# Shaping a minibinder against endonuclease III

How does a helix grip a surface rich in charged and polar groups? Water already serves those groups well, so a binder must replace the hydrogen bonds it displaces while finding nonpolar surface to cover. That is the problem at this site on bacterial endonuclease III, a DNA repair enzyme.

The target sequence: MEKTPIVNKFLEFLDGRFPDAKCELTHKNLYELAISTILSAQCTDEMVNKITPSLFQQYPDFFSLSNADIEHLKQIIKPTGFYNNKAKSILSLAKVVVENYKGELPLEMEILVKLPGIGRKTANVILSEYGTPSGIVVDTHVARVSKRLGLTTYDDPIKIEKDLISLIPEDRWGKISHQIIHFGRQICKARKPECSNCEMRDFCSYYKQQ

The starting binder, 67 residues long: MKEKLKDFIRYTQYSYDWFIDNAFQEKRDETDEELSKEEIVEILDKAVKKYYKIFLEQIKEFKEKNL

Predicted starting complex, target first:
Amino acid sequence: MEKTPIVNKFLEFLDGRFPDAKCELTHKNLYELAISTILSAQCTDEMVNKITPSLFQQYPDFFSLSNADIEHLKQIIKPTGFYNNKAKSILSLAKVVVENYKGELPLEMEILVKLPGIGRKTANVILSEYGTPSGIVVDTHVARVSKRLGLTTYDDPIKIEKDLISLIPEDRWGKISHQIIHFGRQICKARKPECSNCEMRDFCSYYKQQ
Amino acid sequence: MKEKLKDFIRYTQYSYDWFIDNAFQEKRDETDEELSKEEIVEILDKAVKKYYKIFLEQIKEFKEKNL
Repeated sequence: MEKTPIVNKFLEFLDGRFPDAKCELTHKNLYELAISTILSAQCTDEMVNKITPSLFQQYPDFFSLSNADIEHLKQIIKPTGFYNNKAKSILSLAKVVVENYKGELPLEMEILVKLPGIGRKTANVILSEYGTPSGIVVDTHVARVSKRLGLTTYDDPIKIEKDLISLIPEDRWGKISHQIIHFGRQICKARKPECSNCEMRDFCSYYKQQ
Repeated sequence: MKEKLKDFIRYTQYSYDWFIDNAFQEKRDETDEELSKEEIVEILDKAVKKYYKIFLEQIKEFKEKNL
């Protein structure tokens, strides 16, 4: 109980303020999204988007990527950081998808999370864009905002997602994380949140306890 | 048992990676500037310390459910 009124207000607020929120990673298909999402770890979407045109021109699918020279991959993706591990991950992923799934990434959570380079966050991104959402993407903004609004008490991202899934209508799961990211960057900031400009102020446990 | 342990390892690895990513994203939201080596080490140190507390809870829960 009895978070339904705050959830309804929150959804109304997000729709009014951030109606056009979407995935910021440039991609033409599922392959490109999967690789871009792996590269986005500890990196900005802006930087990933700068390098992926070159990467995908040279390696347009899982088949071509599976045959790549790892040192060449490292050179291309170096600006995204942690590139040794990222290169190993995308190469290993490509080989598994080619060998075990005929070059087509399966759109099932239980399979995706067992693939090289794909954790639950990446799998949720993939399913939100190309499949049926299986959960809510929990990033730093989703974690902070949901805790401040009292939608969760947890710091563990799996437990945060579980709380949010129980509260948020399923048809909103795909979009809500994009909307919360914009809210968290523009208003509910980690440092010096702009609570005076926040329409959720009167419903917010964090603000009331200040 | 073997499958439960594999699932637990994936869960803890996901949590570890998440706390690292979370700490970098918080810093990136504050500044667009390139991070120094010293800043990167500080971010990693704080993230690992936060994760350690969560890891102890994850271990406790695994033991309670499976032992």

All structures and binding effects here come from computation rather than experiment. Each variant is made from the current lead, initially the starting binder, and compared with it.

## F24H and R28G

In the binder's first helix, F24 rests against target Q42 and F82, and R28 against target T44. What happens with histidine and glycine in their places?

Computed binding goes down sharply. No reliable bound arrangement emerges, so there are no new contacts to read. A more polar ring and a helix-loosening glycine could both contribute.

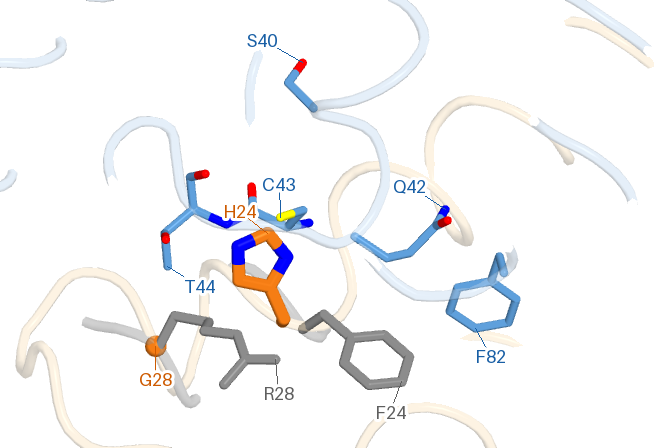
F24H and R28G near target Q42, T44 and F82, with old side chains gray, new ones orange and target residues blue. Dashes in these pictures mark polar contacts in a single prediction; the discussion ignores those that don't recur across predictions.

## F24L and I54A

Suppose binder F24, beside target Q42 and F82, becomes leucine, while second-helix I54, against target D156, becomes alanine. Which way does binding move?

The variant is predicted to bind more weakly. L24 only grazes target Q42 and A54 has no lasting contact, although binder F19 gains packing against target D155 and D156. Either smaller side chain may cover too little surface.

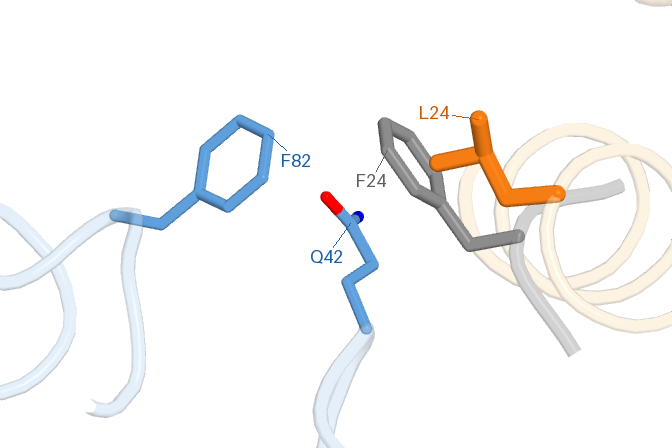
F24L beside target Q42 and F82.

## E61W

Binder E61, in the second helix, forms a salt bridge with target K159. How does tryptophan compare?

Predicted binding falls. W61 finds no steady partner, and new packing of binder F19 against target D155 apparently cannot repay the lost charge pair.

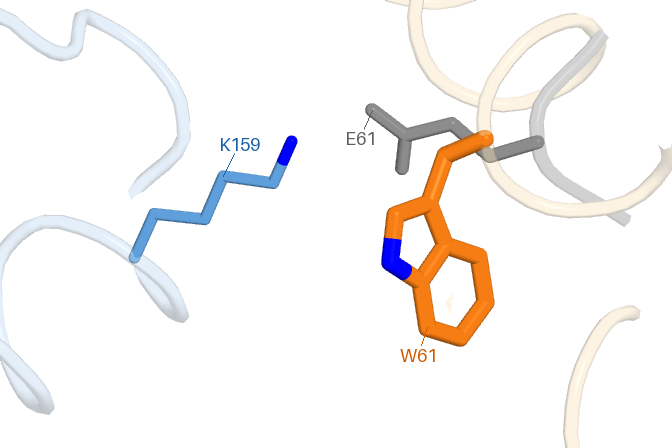
E61W beside target K159.

## D21L and N22T

In the first helix, D21 hydrogen-bonds to the backbone of target Q42, while N22 bonds to and lies against target T140. What follows from leucine and threonine here?

Computed binding drops steeply. L21 bonds to Q42 through its own backbone, and T22 touches T140 without a hydrogen bond. Losing the side-chain bonds is a plausible cause, though the two substitutions cannot be separated.

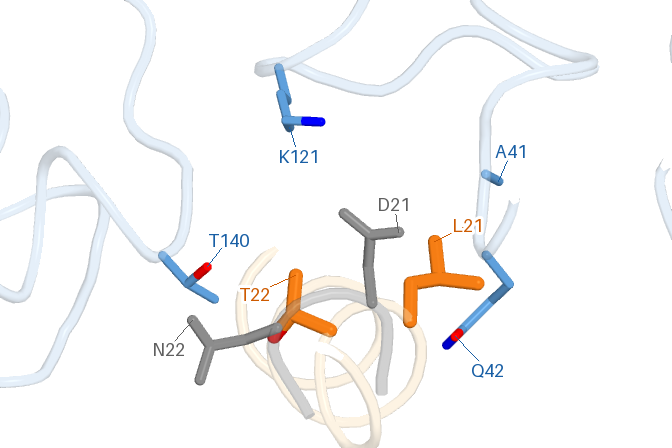
D21L and N22T near target Q42, K121 and T140.

## I9L and D17N

Binder I9 has no steady target contact, and D17 merely brushes target Q42. Do conservative substitutions at these first-helix positions matter?

They do: the variant is predicted to bind more weakly. Neither new residue holds onto the target, and the contacts leave the decline unexplained.

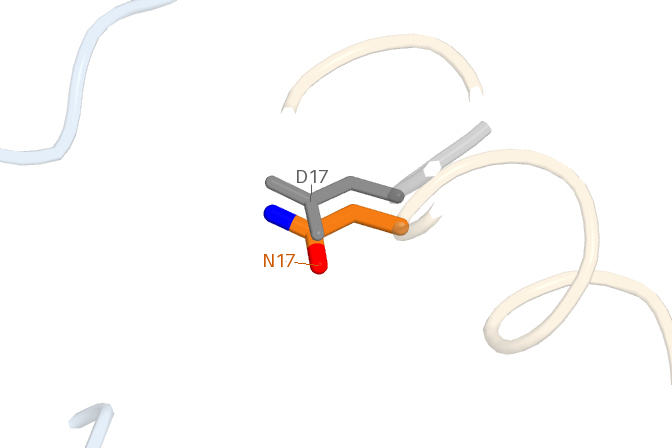
D17N, with no target residue close enough to draw.

## I20Y

Binder I20 leans on Q42 in a target loop. What does a larger, aromatic tyrosine do there?

Computed binding goes down. Y20 bonds to Q42 through its backbone, but the packing disappears, suggesting that the ring fits less comfortably.

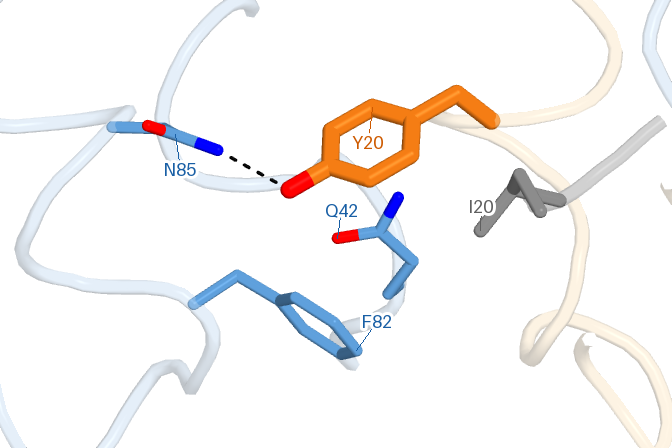
I20Y near target Q42, F82 and N85.

## Y11S and E61I

Binder Y11 hydrogen-bonds to target D156 and lies against it and I158, while binder E61 pairs with target K159. Where do serine and isoleucine take the design?

Toward weaker predicted binding. S11 scarcely reaches I158, and I61 has no stable contact. Binder E57 takes over the bridge to K159, seemingly without offsetting the combined losses.

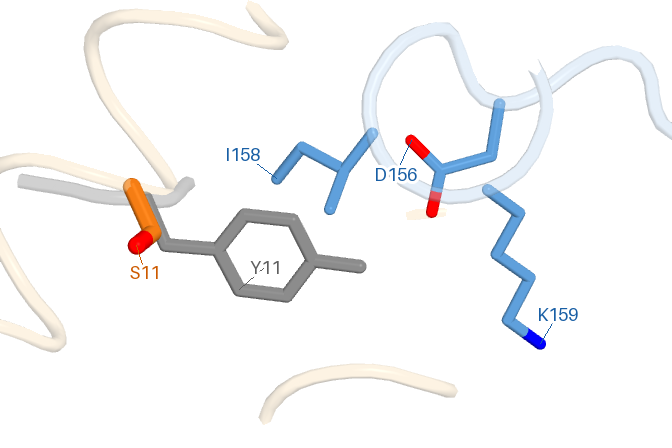
Y11S near target D156, I158 and K159.

## W18F and Q25R

Binder W18 nestles among target V138, D139, A143 and P157, hydrogen-bonding to the V138 backbone, and binder Q25 touches target T140. How do phenylalanine and arginine fare?

The pair is predicted to bind more weakly. F18 loses the hydrogen bond and the A143 contact, while R25 approaches the likewise positive target R185. Either could outweigh the new contacts of binder F19 with target D155 and binder E26 with T140.

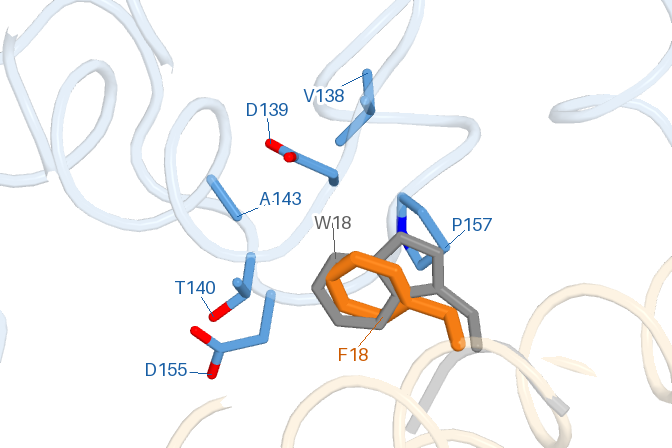
W18F among target V138, D139, A143 and P157.

## D21N

Binder D21 bonds to the backbone of target Q42. What if asparagine keeps its shape but removes its charge?

Computed binding declines. N21 bonds to Q42 through both backbone and side chain, but binder Y14 loses its packing against target K121. With that lysine nearby, negative charge may matter more than extra hydrogen bonds.

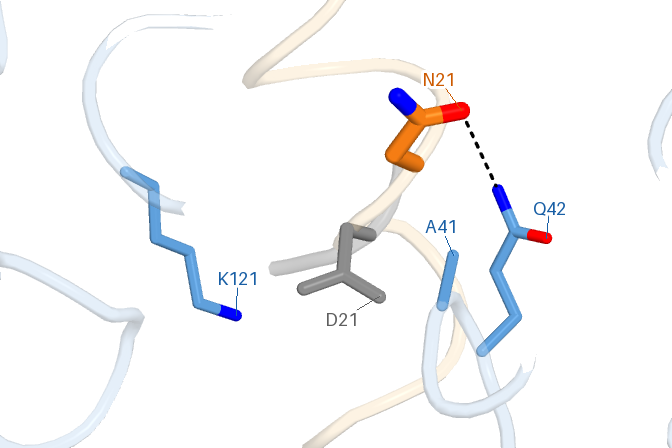
D21N near target A41, Q42 and K121.

## N22S

Binder N22 touches and hydrogen-bonds to target T140. What comes of shortening it to serine?

This variant is predicted to bind more tightly and becomes the current lead. S22 keeps the hydrogen bond, binder E26 now bonds to and rests on T140, and binder Y14 reaches target G119. The small side chain may let its neighbours settle closer.

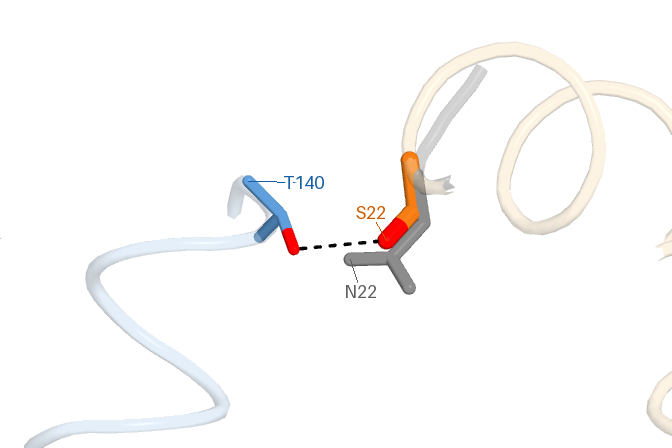
N22S beside target T140.

## Q58L

On the second helix, Q58 hydrogen-bonds to target D156. What is the effect of nonpolar leucine?

Computed binding is essentially unchanged, and the current lead keeps Q58. L58 only skims target D156 and K159, and binder F19 loses contact with target P157. Perhaps the original bond is worth little more than one to water.

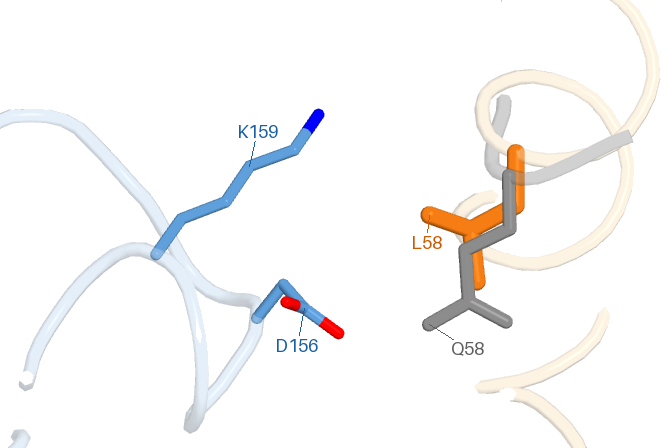
Q58L near target D156 and K159.

## F24R

Binder F24 lies against target Q42 and F82. How does arginine, flat-tipped but charged, behave there?

Predicted binding is far weaker. R24 still touches both residues, but binder S22 trades its hydrogen bond to target T140 for simple packing, and binder Y14 and I20 lose contact with target G119 and Q42, respectively. A charge here may unsettle the helix's placement.

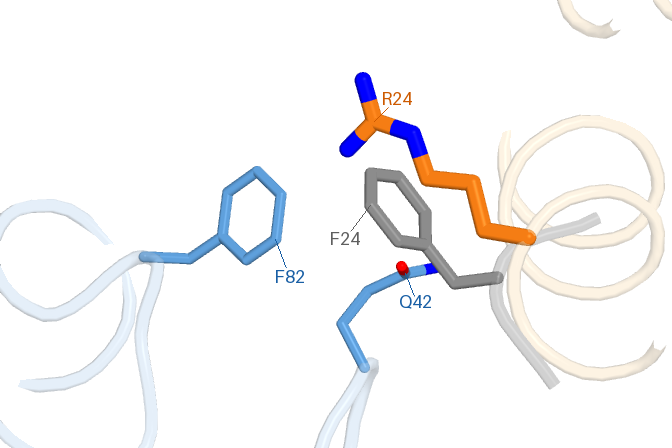
F24R beside target Q42 and F82.

## R28L and I54V

Binder R28 rests on target T44, and I54 now contacts target D155 and D156. What do leucine and valine bring?

Computed binding goes up, and both substitutions join the current lead. L28 meets target C43, and V54 keeps both aspartate contacts. At target Q42, binder D21 gains a hydrogen bond while I20 loses its packing. Leucine may suit this loop better, but neither substitution is tested alone.

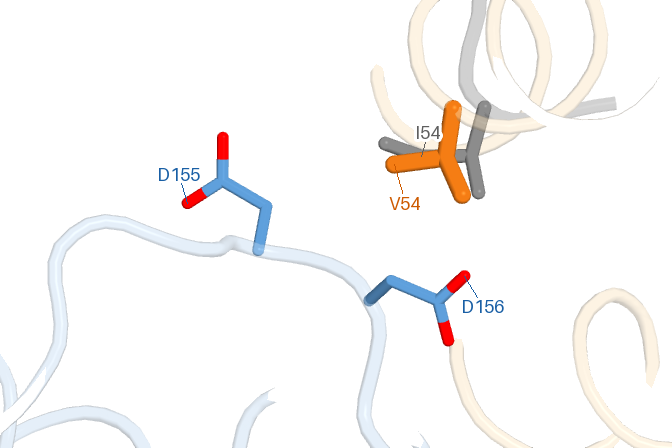
I54V beside target D155 and D156.

## W18V and V54Y

Binder W18 bonds to target V138 and also touches D139, A143 and P157, while binder V54 sits against target D155 and D156. What if the first shrinks to valine and the second grows to tyrosine?

The variant is predicted to bind far more weakly, with no dependable model of the complex. Removing the indole may leave a gap, and tyrosine may add crowding.

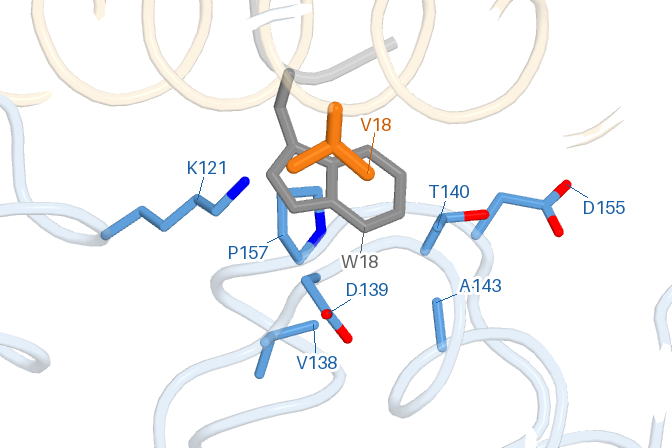
W18V near target V138, D139, A143 and P157.

## F19V

In the current lead, F19 lies against target D155 and P157. How does the smaller, branched valine perform?

Computed binding falls a long way. V19 has no steady contact, binder Y14 loses its G119 packing and K121 backbone bond on the target, and binder S22 loses its bond to target T140. Binder I20 does regain target Q42. The ring probably helps seat the whole helix.

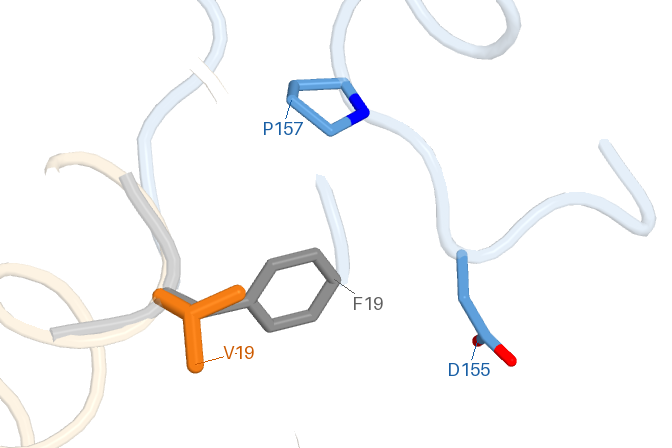
F19V beside target D155 and P157.

## Q25T and D29I

Binder Q25 now bonds to target D139 and touches T140, while binder D29 bonds to target H141 and pairs with R185. What results from threonine and isoleucine?

Much weaker binding is predicted. T25 and I29 merely touch T140 and H141, respectively. Binder Y14 and F19 also lose contacts, though I20 regains target Q42. Packing seems a poor replacement for these polar bonds.

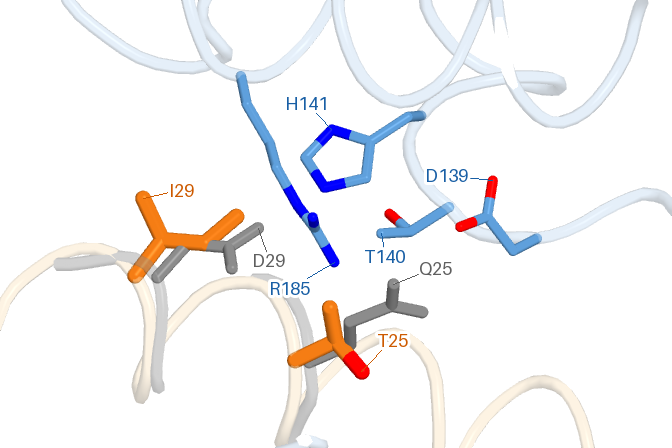
Q25T and D29I near target D139, T140, H141 and R185.

## L44I and A47G

Neither L44 nor A47, in the binder's second helix, steadily touches the target. Do isoleucine and glycine change anything?

Yes: computed binding goes up, and both are carried forward. Neither new residue makes steady contact. Binder Q25 leaves target D139 and T140 to bond with the backbone of target C43, and binder D21 loses its added bond to target Q42. The helices may shift, but the contacts do not explain the gain.

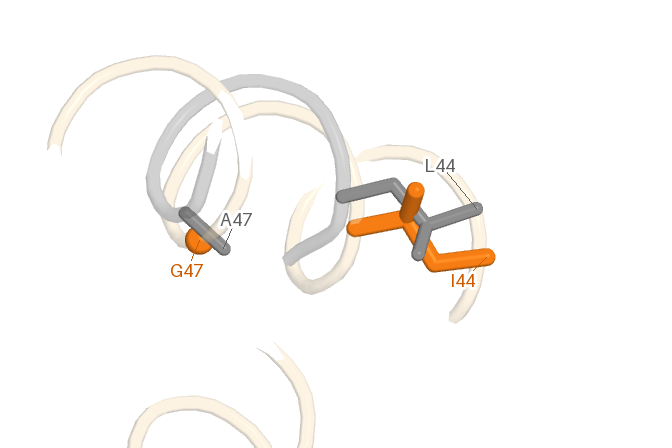
L44I and A47G, with no target residue close enough to draw.

## N22S, R28L, L44I, A47G and I54V together

The best design overall carries these five substitutions. Its interface is confidently modelled, and it is predicted to bind far more tightly than the starting binder.

Its sequence: MKEKLKDFIRYTQYSYDWFIDSAFQEKLDETDEELSKEEIVEIIDKGVKKYYKVFLEQIKEFKEKNL

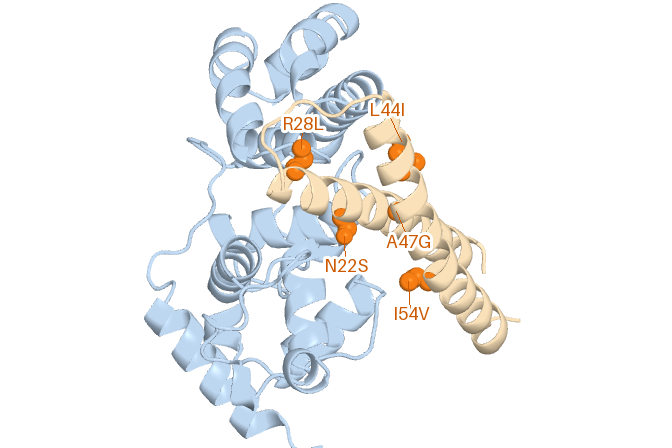
The final complex, with the target pale blue, the binder pale orange and side chains that differ from the start as orange spheres.

So what does this target want? The predictions favor a first helix lined with aromatics: Y11 against target D156 and I158, Y14 along target G119 to K121, W18 bonded to target V138, F19 on target P157, and F24 against target Q42 and F82. Single substitutions support F19 and F24, whereas Y11 and W18 change only in pairs and Y14 is untested.

Around these rings, the predictions favor matched polar partners: acidic D21 by target Q42 and K121, small S22 at target T140, and acidic E26, D29 and E61 opposite target R144, R185 and K159. Modest aliphatic side chains suit binder positions 28 and 54, while position 58 tolerates leucine. The models argue against shrinking the aromatics, putting tyrosine at 20 or positive charge at 24, and neutralizing the acids that face the target's basic residues.